Redesigning a minibinder for an LprI-like protein

The target, a lysozyme inhibitor LprI-like N-terminal domain-containing protein from Pseudomonadota: MQGVPAQSEDTADPIDKALRACLAADRGQSTAGMVECLGIAYEAWDRELNRTYDQLMRSLDQASRDKLRAAQRQWLVFRDADMAFQRQEFVAGNGKYGTLAGVTLASDNVETIRRRVMTLRAYLGPD

The starting 64-residue minibinder: SIEEEVDKLAEELDDEGKRIFEILKKEYEALKAADPTPENKEAKAEALLRAIKFAFHYGFKNKQ

Modelled complex:
Amino acid sequence: MQGVPAQSEDTADPIDKALRACLAADRGQSTAGMVECLGIAYEAWDRELNRTYDQLMRSLDQASRDKLRAAQRQWLVFRDADMAFQRQEFVAGNGKYGTLAGVTLASDNVETIRRRVMTLRAYLGPD
Amino acid sequence: SIEEEVDKLAEELDDEGKRIFEILKKEYEALKAADPTPENKEAKAEALLRAIKFAFHYGFKNKQ
């Protein structure tokens, strides 16, 4: 069987490990605690996004930097709009998620930012 | 049914994934029990799908 690349690298990330540890601890035994764990992870990924973006910008020529800056600005606009839409869906009388709304929203937010970090990392070469 | 399919998928979770899923499934069952109509059960199906997806994301070990 040919390799299944990248999944073990993703599961090895320190932020992913810290989230898993938080979820496994006493705090992770309730949905409220799960939301707290996810919020901590979101902020860690946000810091990592900024570090990765700055690192990538330093490695690019000017034309590439200009295009990446434009793309990142639009991604941030999308992220904020997507979060606002999701919050409206979960708060405005949405019965289909009930008490799971907080976990679902928090989980989606973490995955959205984590995926962007992974995308930016993929552009960084061995140098 | 969606419940039966999700329960079958949950068998593939590792121990931590199963623990996470059971917590979330209890919340789903409470929502379903509060209004046992078929309409409510269908409306809550998305919540169950999100619960299993979350459990797989954090409780499914790599297969290597």

The target site combined hydrophobic helical residues (Leu19, Leu23, Met34, Leu38, Leu100, Val103), polar ones (Arg20, Gln29, Glu111) and a loop from Gly95 to Thr99. The binder faced it with its second and third helices. All structures and effects on binding were predicted by computer, not measured. Each design was made from the best so far, the incumbent, and compared with it. Residues below are the binder's unless assigned to the target.

Design 1 made Leu31Asn in the second helix, where leucine grazed target Tyr97, Gly98 and Thr99. Swapped into the starting design, the mutation boosted predicted binding and was kept. Asn31 lay against target Gly98 and hydrogen-bonded to target Thr99, including its backbone. An amide can pair with a loop's exposed polar groups, which probably explained its advantage over leucine.

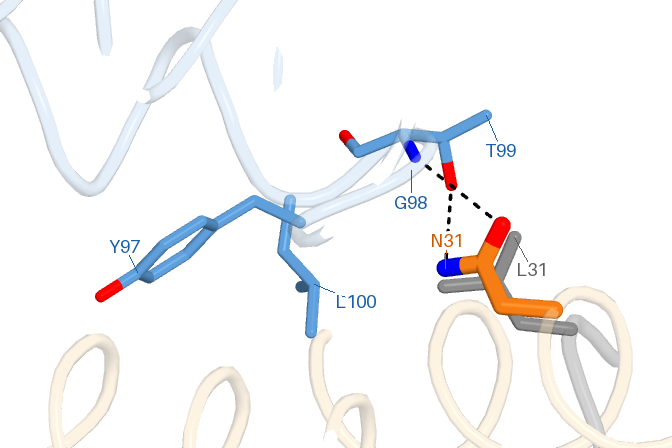
Leu31Asn beside target Tyr97 to Leu100, with the old side chain gray, the new one orange and target residues blue. In every panel, a dashed line is a polar contact in that particular model; some don't hold up in repeat predictions, and the text doesn't count them.

Design 2 combined Glu16Gln, Ala47Asp and Arg50His. The original residues touched target Ala24, Tyr97 and Thr104 respectively, and Arg50 formed a salt bridge with target Asp108. The predicted outcome against the incumbent was a large loss. The binder shifted, Asp47 met target Leu100, and the salt bridge disappeared along with Arg19's bonds to the target backbone. A carboxylate against leucine may have been costly, though no mutation was isolated.

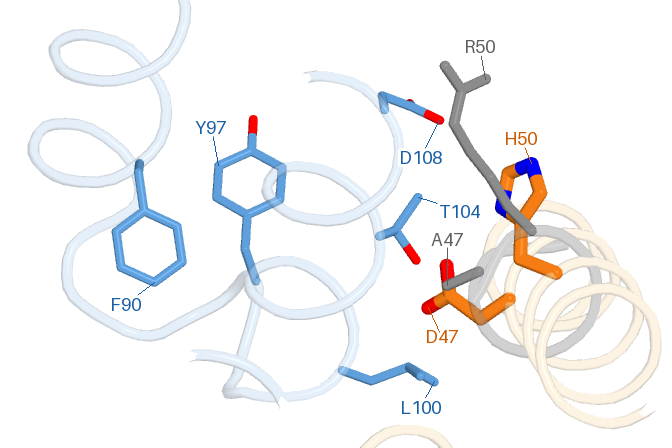
Arg50His and Ala47Asp near target Tyr97, Leu100, Thr104 and Asp108.

Design 3 paired Glu16Ile with Glu27Asp in the second helix. Glu16 touched target Ala24, while Glu27 hydrogen-bonded to target Thr99 and lay against target Leu100. The prediction: a far worse binder. Both replacements kept those partners, but Asn31 and Lys44 lost contacts with the target loop. The shorter aspartate may have held its bond at its neighbours' expense.

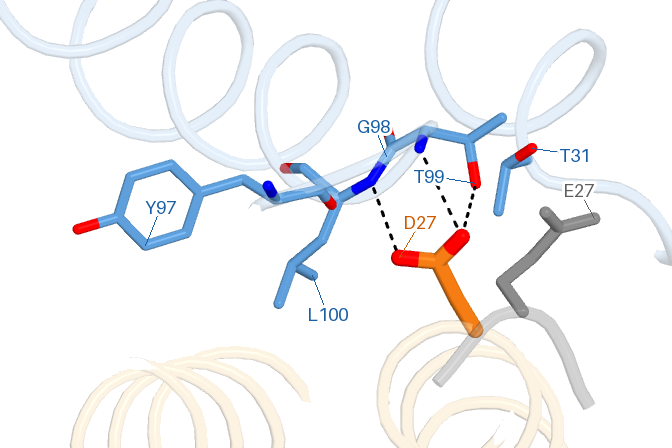
Glu27Asp near target Thr31, Thr99 and Leu100.

Design 4 joined Glu27Asp to Arg50Asn, altering the partners of target Thr99 and Asp108. In this binder, the pair left predicted binding about the same, and the incumbent stayed. Neither new residue held a steady contact and the binder sat differently, so the tie said little about the original interface.

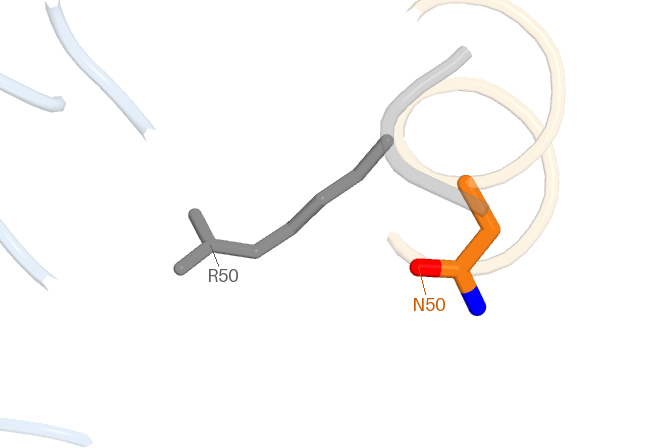
Arg50Asn, with the old binder overlaid on the new pose.

Design 5 tried Glu27Ala and Gly59Asp. Glu27 bonded to target Thr99, and Gly59, in a loop, brushed target Arg20. Introduced into the incumbent, the mutations impaired predicted binding. Ala27 still touched target Leu100 but lost the hydrogen bond, a plausible cost in this pose, while Asp59 remained peripheral.

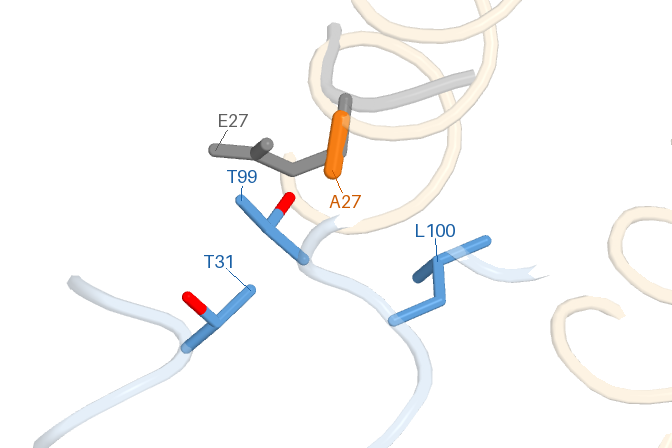
Glu27Ala near target Thr31, Thr99 and Leu100.

Design 6 made Ile23Leu, where the second helix rested on target Gln29, Ser30 and Met34. Relative to the incumbent, the computed result was a loss. Leu23 retained only target Ser30. Since the two side chains are isomers, the position of the branch probably mattered to the fit.

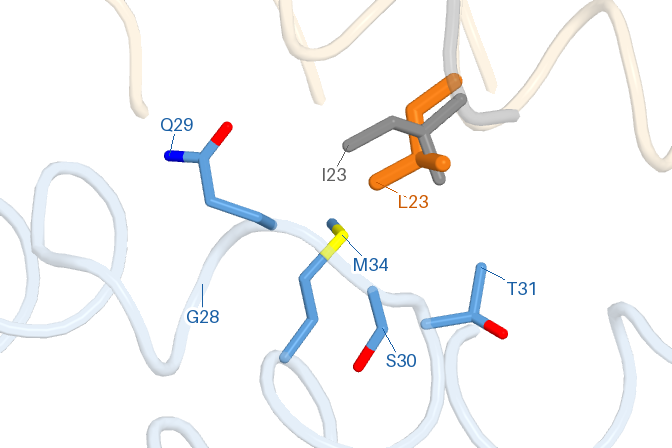
Ile23Leu near target Gln29, Ser30 and Met34.

Design 7 made Lys44His in the third helix. The lysine hydrogen-bonded to the backbone of target Gly95 and Lys96 and lay along target Lys96 and Tyr97. The modelled result: a worse binder. His44 only grazed target Lys96, presumably lacking the reach and steady positive charge that suit backbone carbonyls.

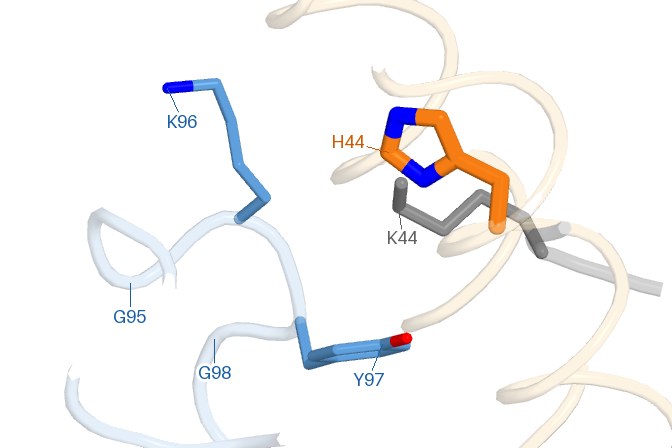
Lys44His beside target Gly95 to Gly98.

Design 8 combined Asp14Tyr, at a loop position without steady target contact, and Glu16Met, beside target Ala24. Together they sharply reduced predicted binding. Tyr14 found no partner, while Met16 added target Arg20 and Leu23. Elsewhere, Arg19's bond to target Gly28 and Arg50's salt bridge vanished, so the extra packing may have disturbed the wider fit.

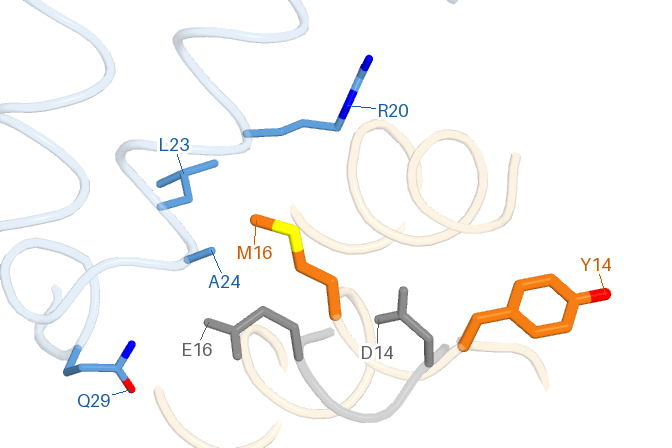
Glu16Met and Asp14Tyr with target Arg20, Leu23 and Ala24.

Design 9 made Leu24Met, where leucine sat against target Leu100 and Val103. Placed in the incumbent, it greatly impaired predicted binding. Met24 kept both partners and reached target Met34, but Asn31 and Ala47 lost packing against the target loop. This patch seemed to need leucine's shape as well as its hydrophobicity.

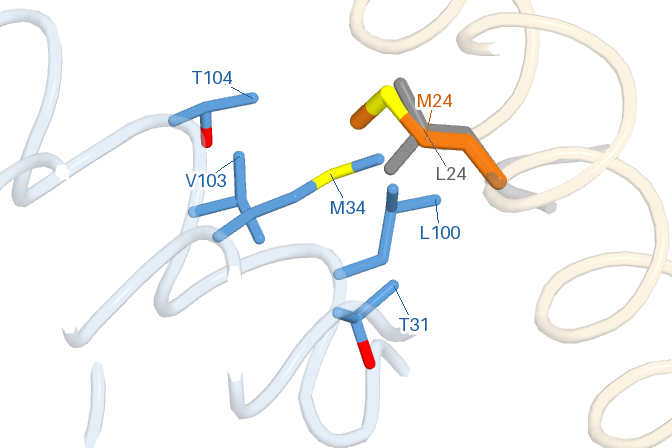
Leu24Met near target Met34, Leu100 and Val103.

Design 10 paired Lys44Arg with Phe60Tyr. Lys44 held the target loop's backbone, and Phe60, in a binder loop, touched target Arg20 and Leu23. The predicted outcome was a gain, making this the incumbent. Yet Arg44 only brushed target Lys96 and Tyr60 had no steady contact, although Asn40 now met target Lys96. The contacts did not explain the improvement.

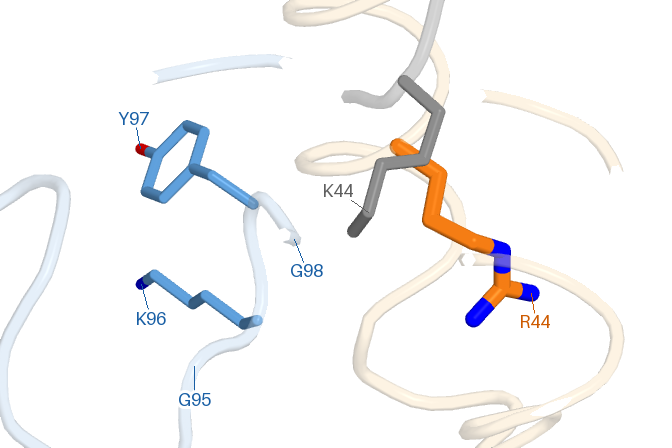
Lys44Arg beside target Gly95 to Gly98.

Design 11 combined Arg19Thr and Ile23Trp. Arg19 hydrogen-bonded to target Gln29 and the backbone of target Leu23 and Gly28, while Ile23 rested on target Gln29, Ser30 and Met34. The prediction: a much weaker binder. It could not be placed reliably, so new contacts were unknown. Threonine was probably too short to replace arginine, and tryptophan too bulky.

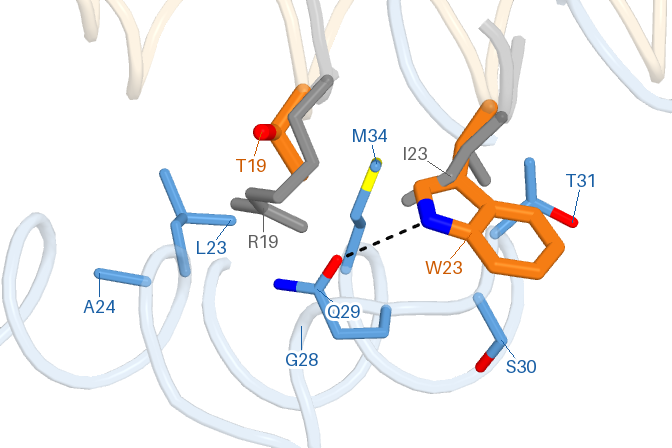
Ile23Trp and Arg19Thr near target Leu23, Gly28, Gln29 and Met34.

Design 12 made Glu16Lys, Leu24Met and Arg50Met. Glu16 grazed target Leu23 and Ala24, Leu24 touched target Leu100 and Val103, and Arg50 bridged to target Asp108. In this binder, the trio greatly reduced predicted binding and left the pose uncertain. Leu24Met, already harmful alone, was a likely contributor.

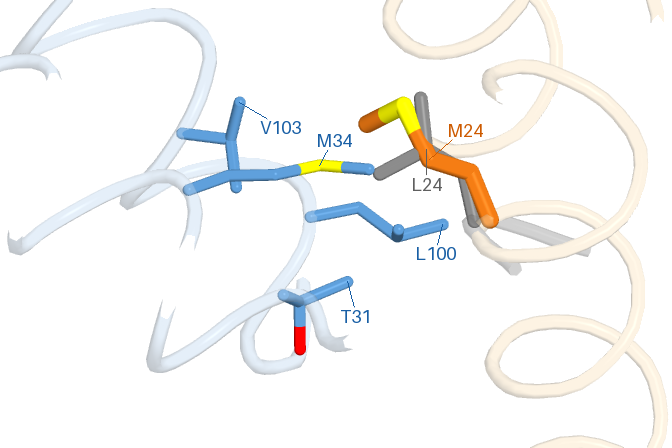
Leu24Met with target Thr31, Met34, Leu100 and Val103.

Design 13 tested Ile23Trp alone, at the contact with target Gln29, Ser30 and Met34. Swapped into the incumbent, it severely impaired modelled binding, and no dependable pose emerged. Together with the leucine result, this suggested a closely fitted space with no room for an indole ring.

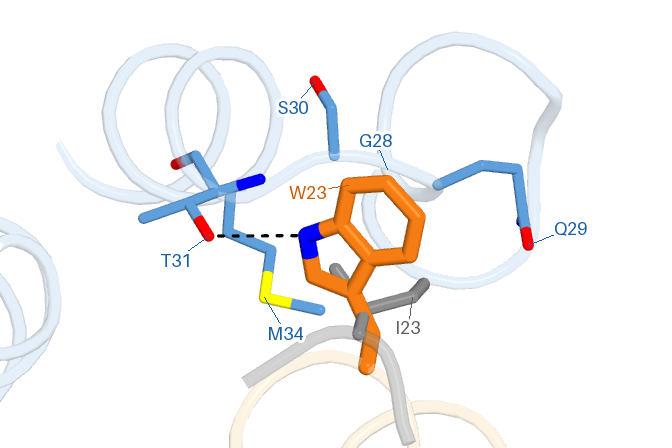
Ile23Trp near target Gln29, Ser30 and Met34.

Design 14 combined Arg19Gln, Leu24Val and His57Lys. Arg19 bonded to target Leu23, Gly28 and Gln29, Leu24 met target Leu100 and Val103, and His57 hydrogen-bonded to target Glu111 and, through backbone, target Arg20. Against the incumbent, the computed outcome was a heavy loss. The binder had no trustworthy placement. Shortening two contact residues may have contributed, but the effects could not be separated.

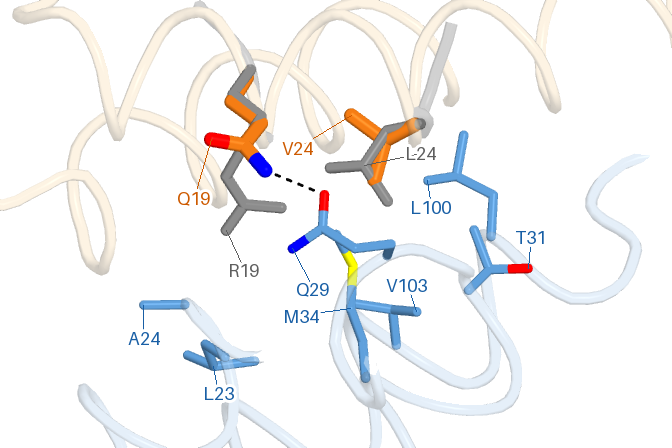
Leu24Val and Arg19Gln near target Leu23, Gln29, Leu100 and Val103.

Design 15 introduced Arg19Leu, Ile20Leu and Arg50Leu. The arginines' partners included target Gln29 and Asp108 respectively, and Ile20 touched target Met34. The expected result: a far poorer binder. Its position was unresolved. Leucine's side chain cannot make Arg19's hydrogen bonds, which offered one possible reason.

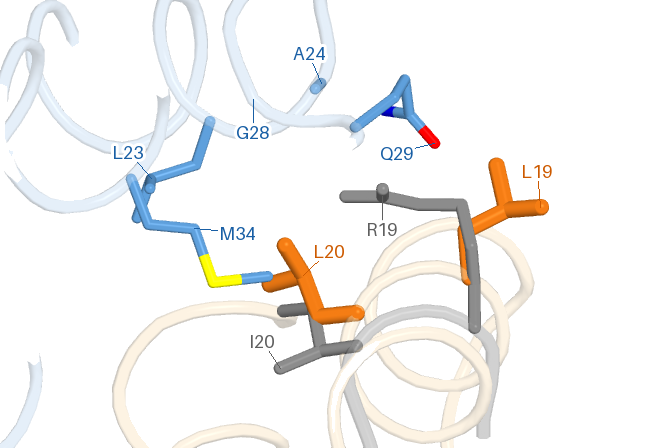
Arg19Leu and Ile20Leu near target Leu23, Gln29 and Met34.

Design 16 paired Arg19Trp with Ala43Gln. Arg19 held its bonds around target Gly28, and Ala43 sat against target Lys96 and Tyr97. These mutations strongly reduced predicted binding, again without a reliable pose. Either lost hydrogen bonds or crowding at the target loop could have been responsible.

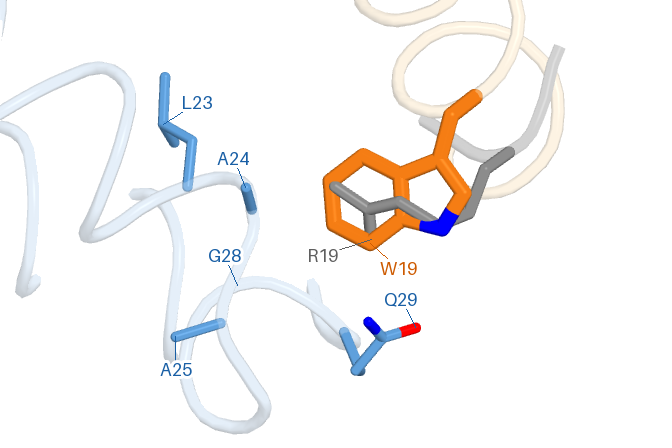
Arg19Trp near target Leu23, Gly28 and Gln29.

Design 17 made Ala55Leu and Tyr58Leu in the third helix. Ala55 had no steady target contact, while Tyr58 lay on target Leu19, Arg20 and Leu23. Added to the incumbent, the pair boosted predicted binding and was carried forward. Leu55 stayed out of steady contact, and Leu58 met target Asp16 and Leu19, keeping a backbone bond to target Arg20. Farther off, Arg44 bonded to the backbone of target Gly95 and Lys96. The helix may have seated better, though neither mutation could be credited alone.

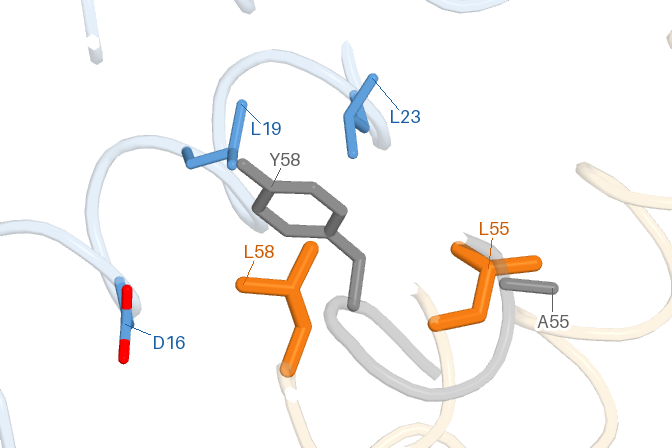
Tyr58Leu and Ala55Leu with target Asp16, Leu19 and Leu23, the old binder overlaid on the new pose.

Design 18 combined Ala34Lys and Ala51Ile, in the second and third helices, where neither alanine steadily touched the target. Compared with the incumbent, the predicted outcome was a large loss. The new residues also lacked steady contacts, yet the binder adopted a different pose. An indirect effect on its helices was possible, but the contacts gave no explanation.

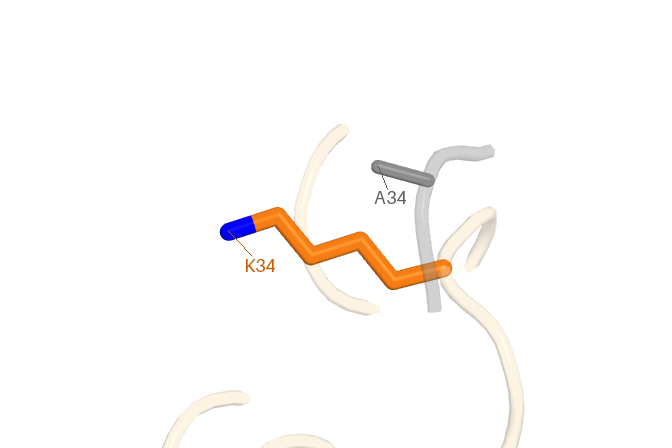
Ala34Lys, with the old binder overlaid on the new pose.

Design 19 made Arg50Glu, Ala51Ile and Asn62Lys. Arg50 bridged to target Asp108, while Ala51 and the loop residue Asn62 had no steady target partners. The prediction: a better binder, and the new incumbent. Glu50 and Lys62 made no steady contact, and Ile51 lightly touched target Val103, Thr104 and Ser107. These contacts hardly explained the gain, but the salt bridge appeared dispensable here, and Ile51 was evidently tolerated in this combination.

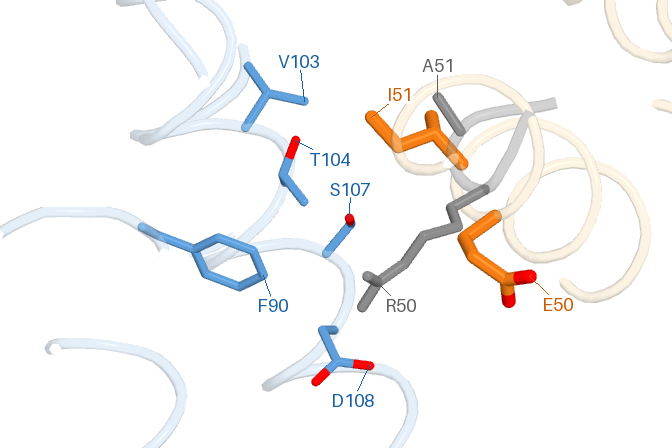
Arg50Glu and Ala51Ile near target Val103, Thr104, Ser107 and Asp108.

Design 19 was the best overall, with far better predicted binding than the start and a confidently modelled interface. It carried Leu31Asn, Lys44Arg, Arg50Glu, Ala51Ile, Ala55Leu, Tyr58Leu, Phe60Tyr and Asn62Lys.

Its sequence: SIEEEVDKLAEELDDEGKRIFEILKKEYEANKAADPTPENKEARAEALLEIIKFLFHLGYKKKQ

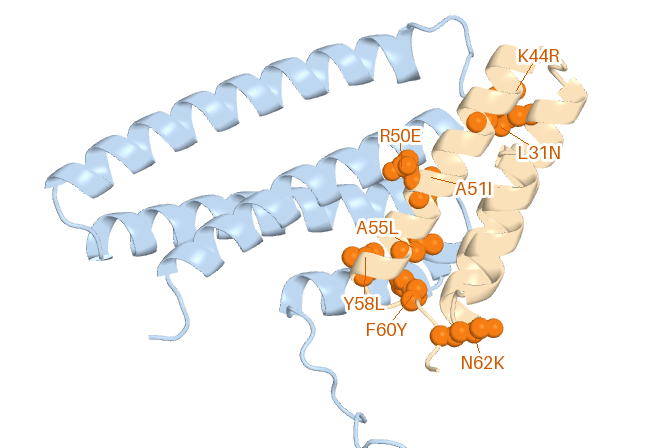
The final complex, with the target pale blue, the binder pale orange and side chains changed from the start as orange spheres.

The predictions favored a binder with a closely fitted hydrophobic centre: Ile20 and Ile23 against target Met34, Leu24 against target Leu100 and Val103, and Phe54 against target Leu38 and Val110. Leu58 and Tyr60 extended the final packing to target Leu19 and Leu23 respectively. Around this centre, they favored hydrogen-bonding side chains, especially those able to reach target backbone: arginine at 19 for target Leu23, Gly28 and Gln29, asparagine at 31 and glutamate at 27 for target Thr99, and a long, positive residue at 44 for target Gly95 and Lys96. His57 supplied a bond to target Glu111.

The predictions disfavored reshaping Ile23 or Leu24, even conservatively, and placing histidine at 44. Every design that replaced Glu16 or Arg19 also fared far worse, although each carried other mutations. A salt bridge to target Asp108 was not required, and added hydrophobic contact was a poor trade when the hold on the target loop loosened with it.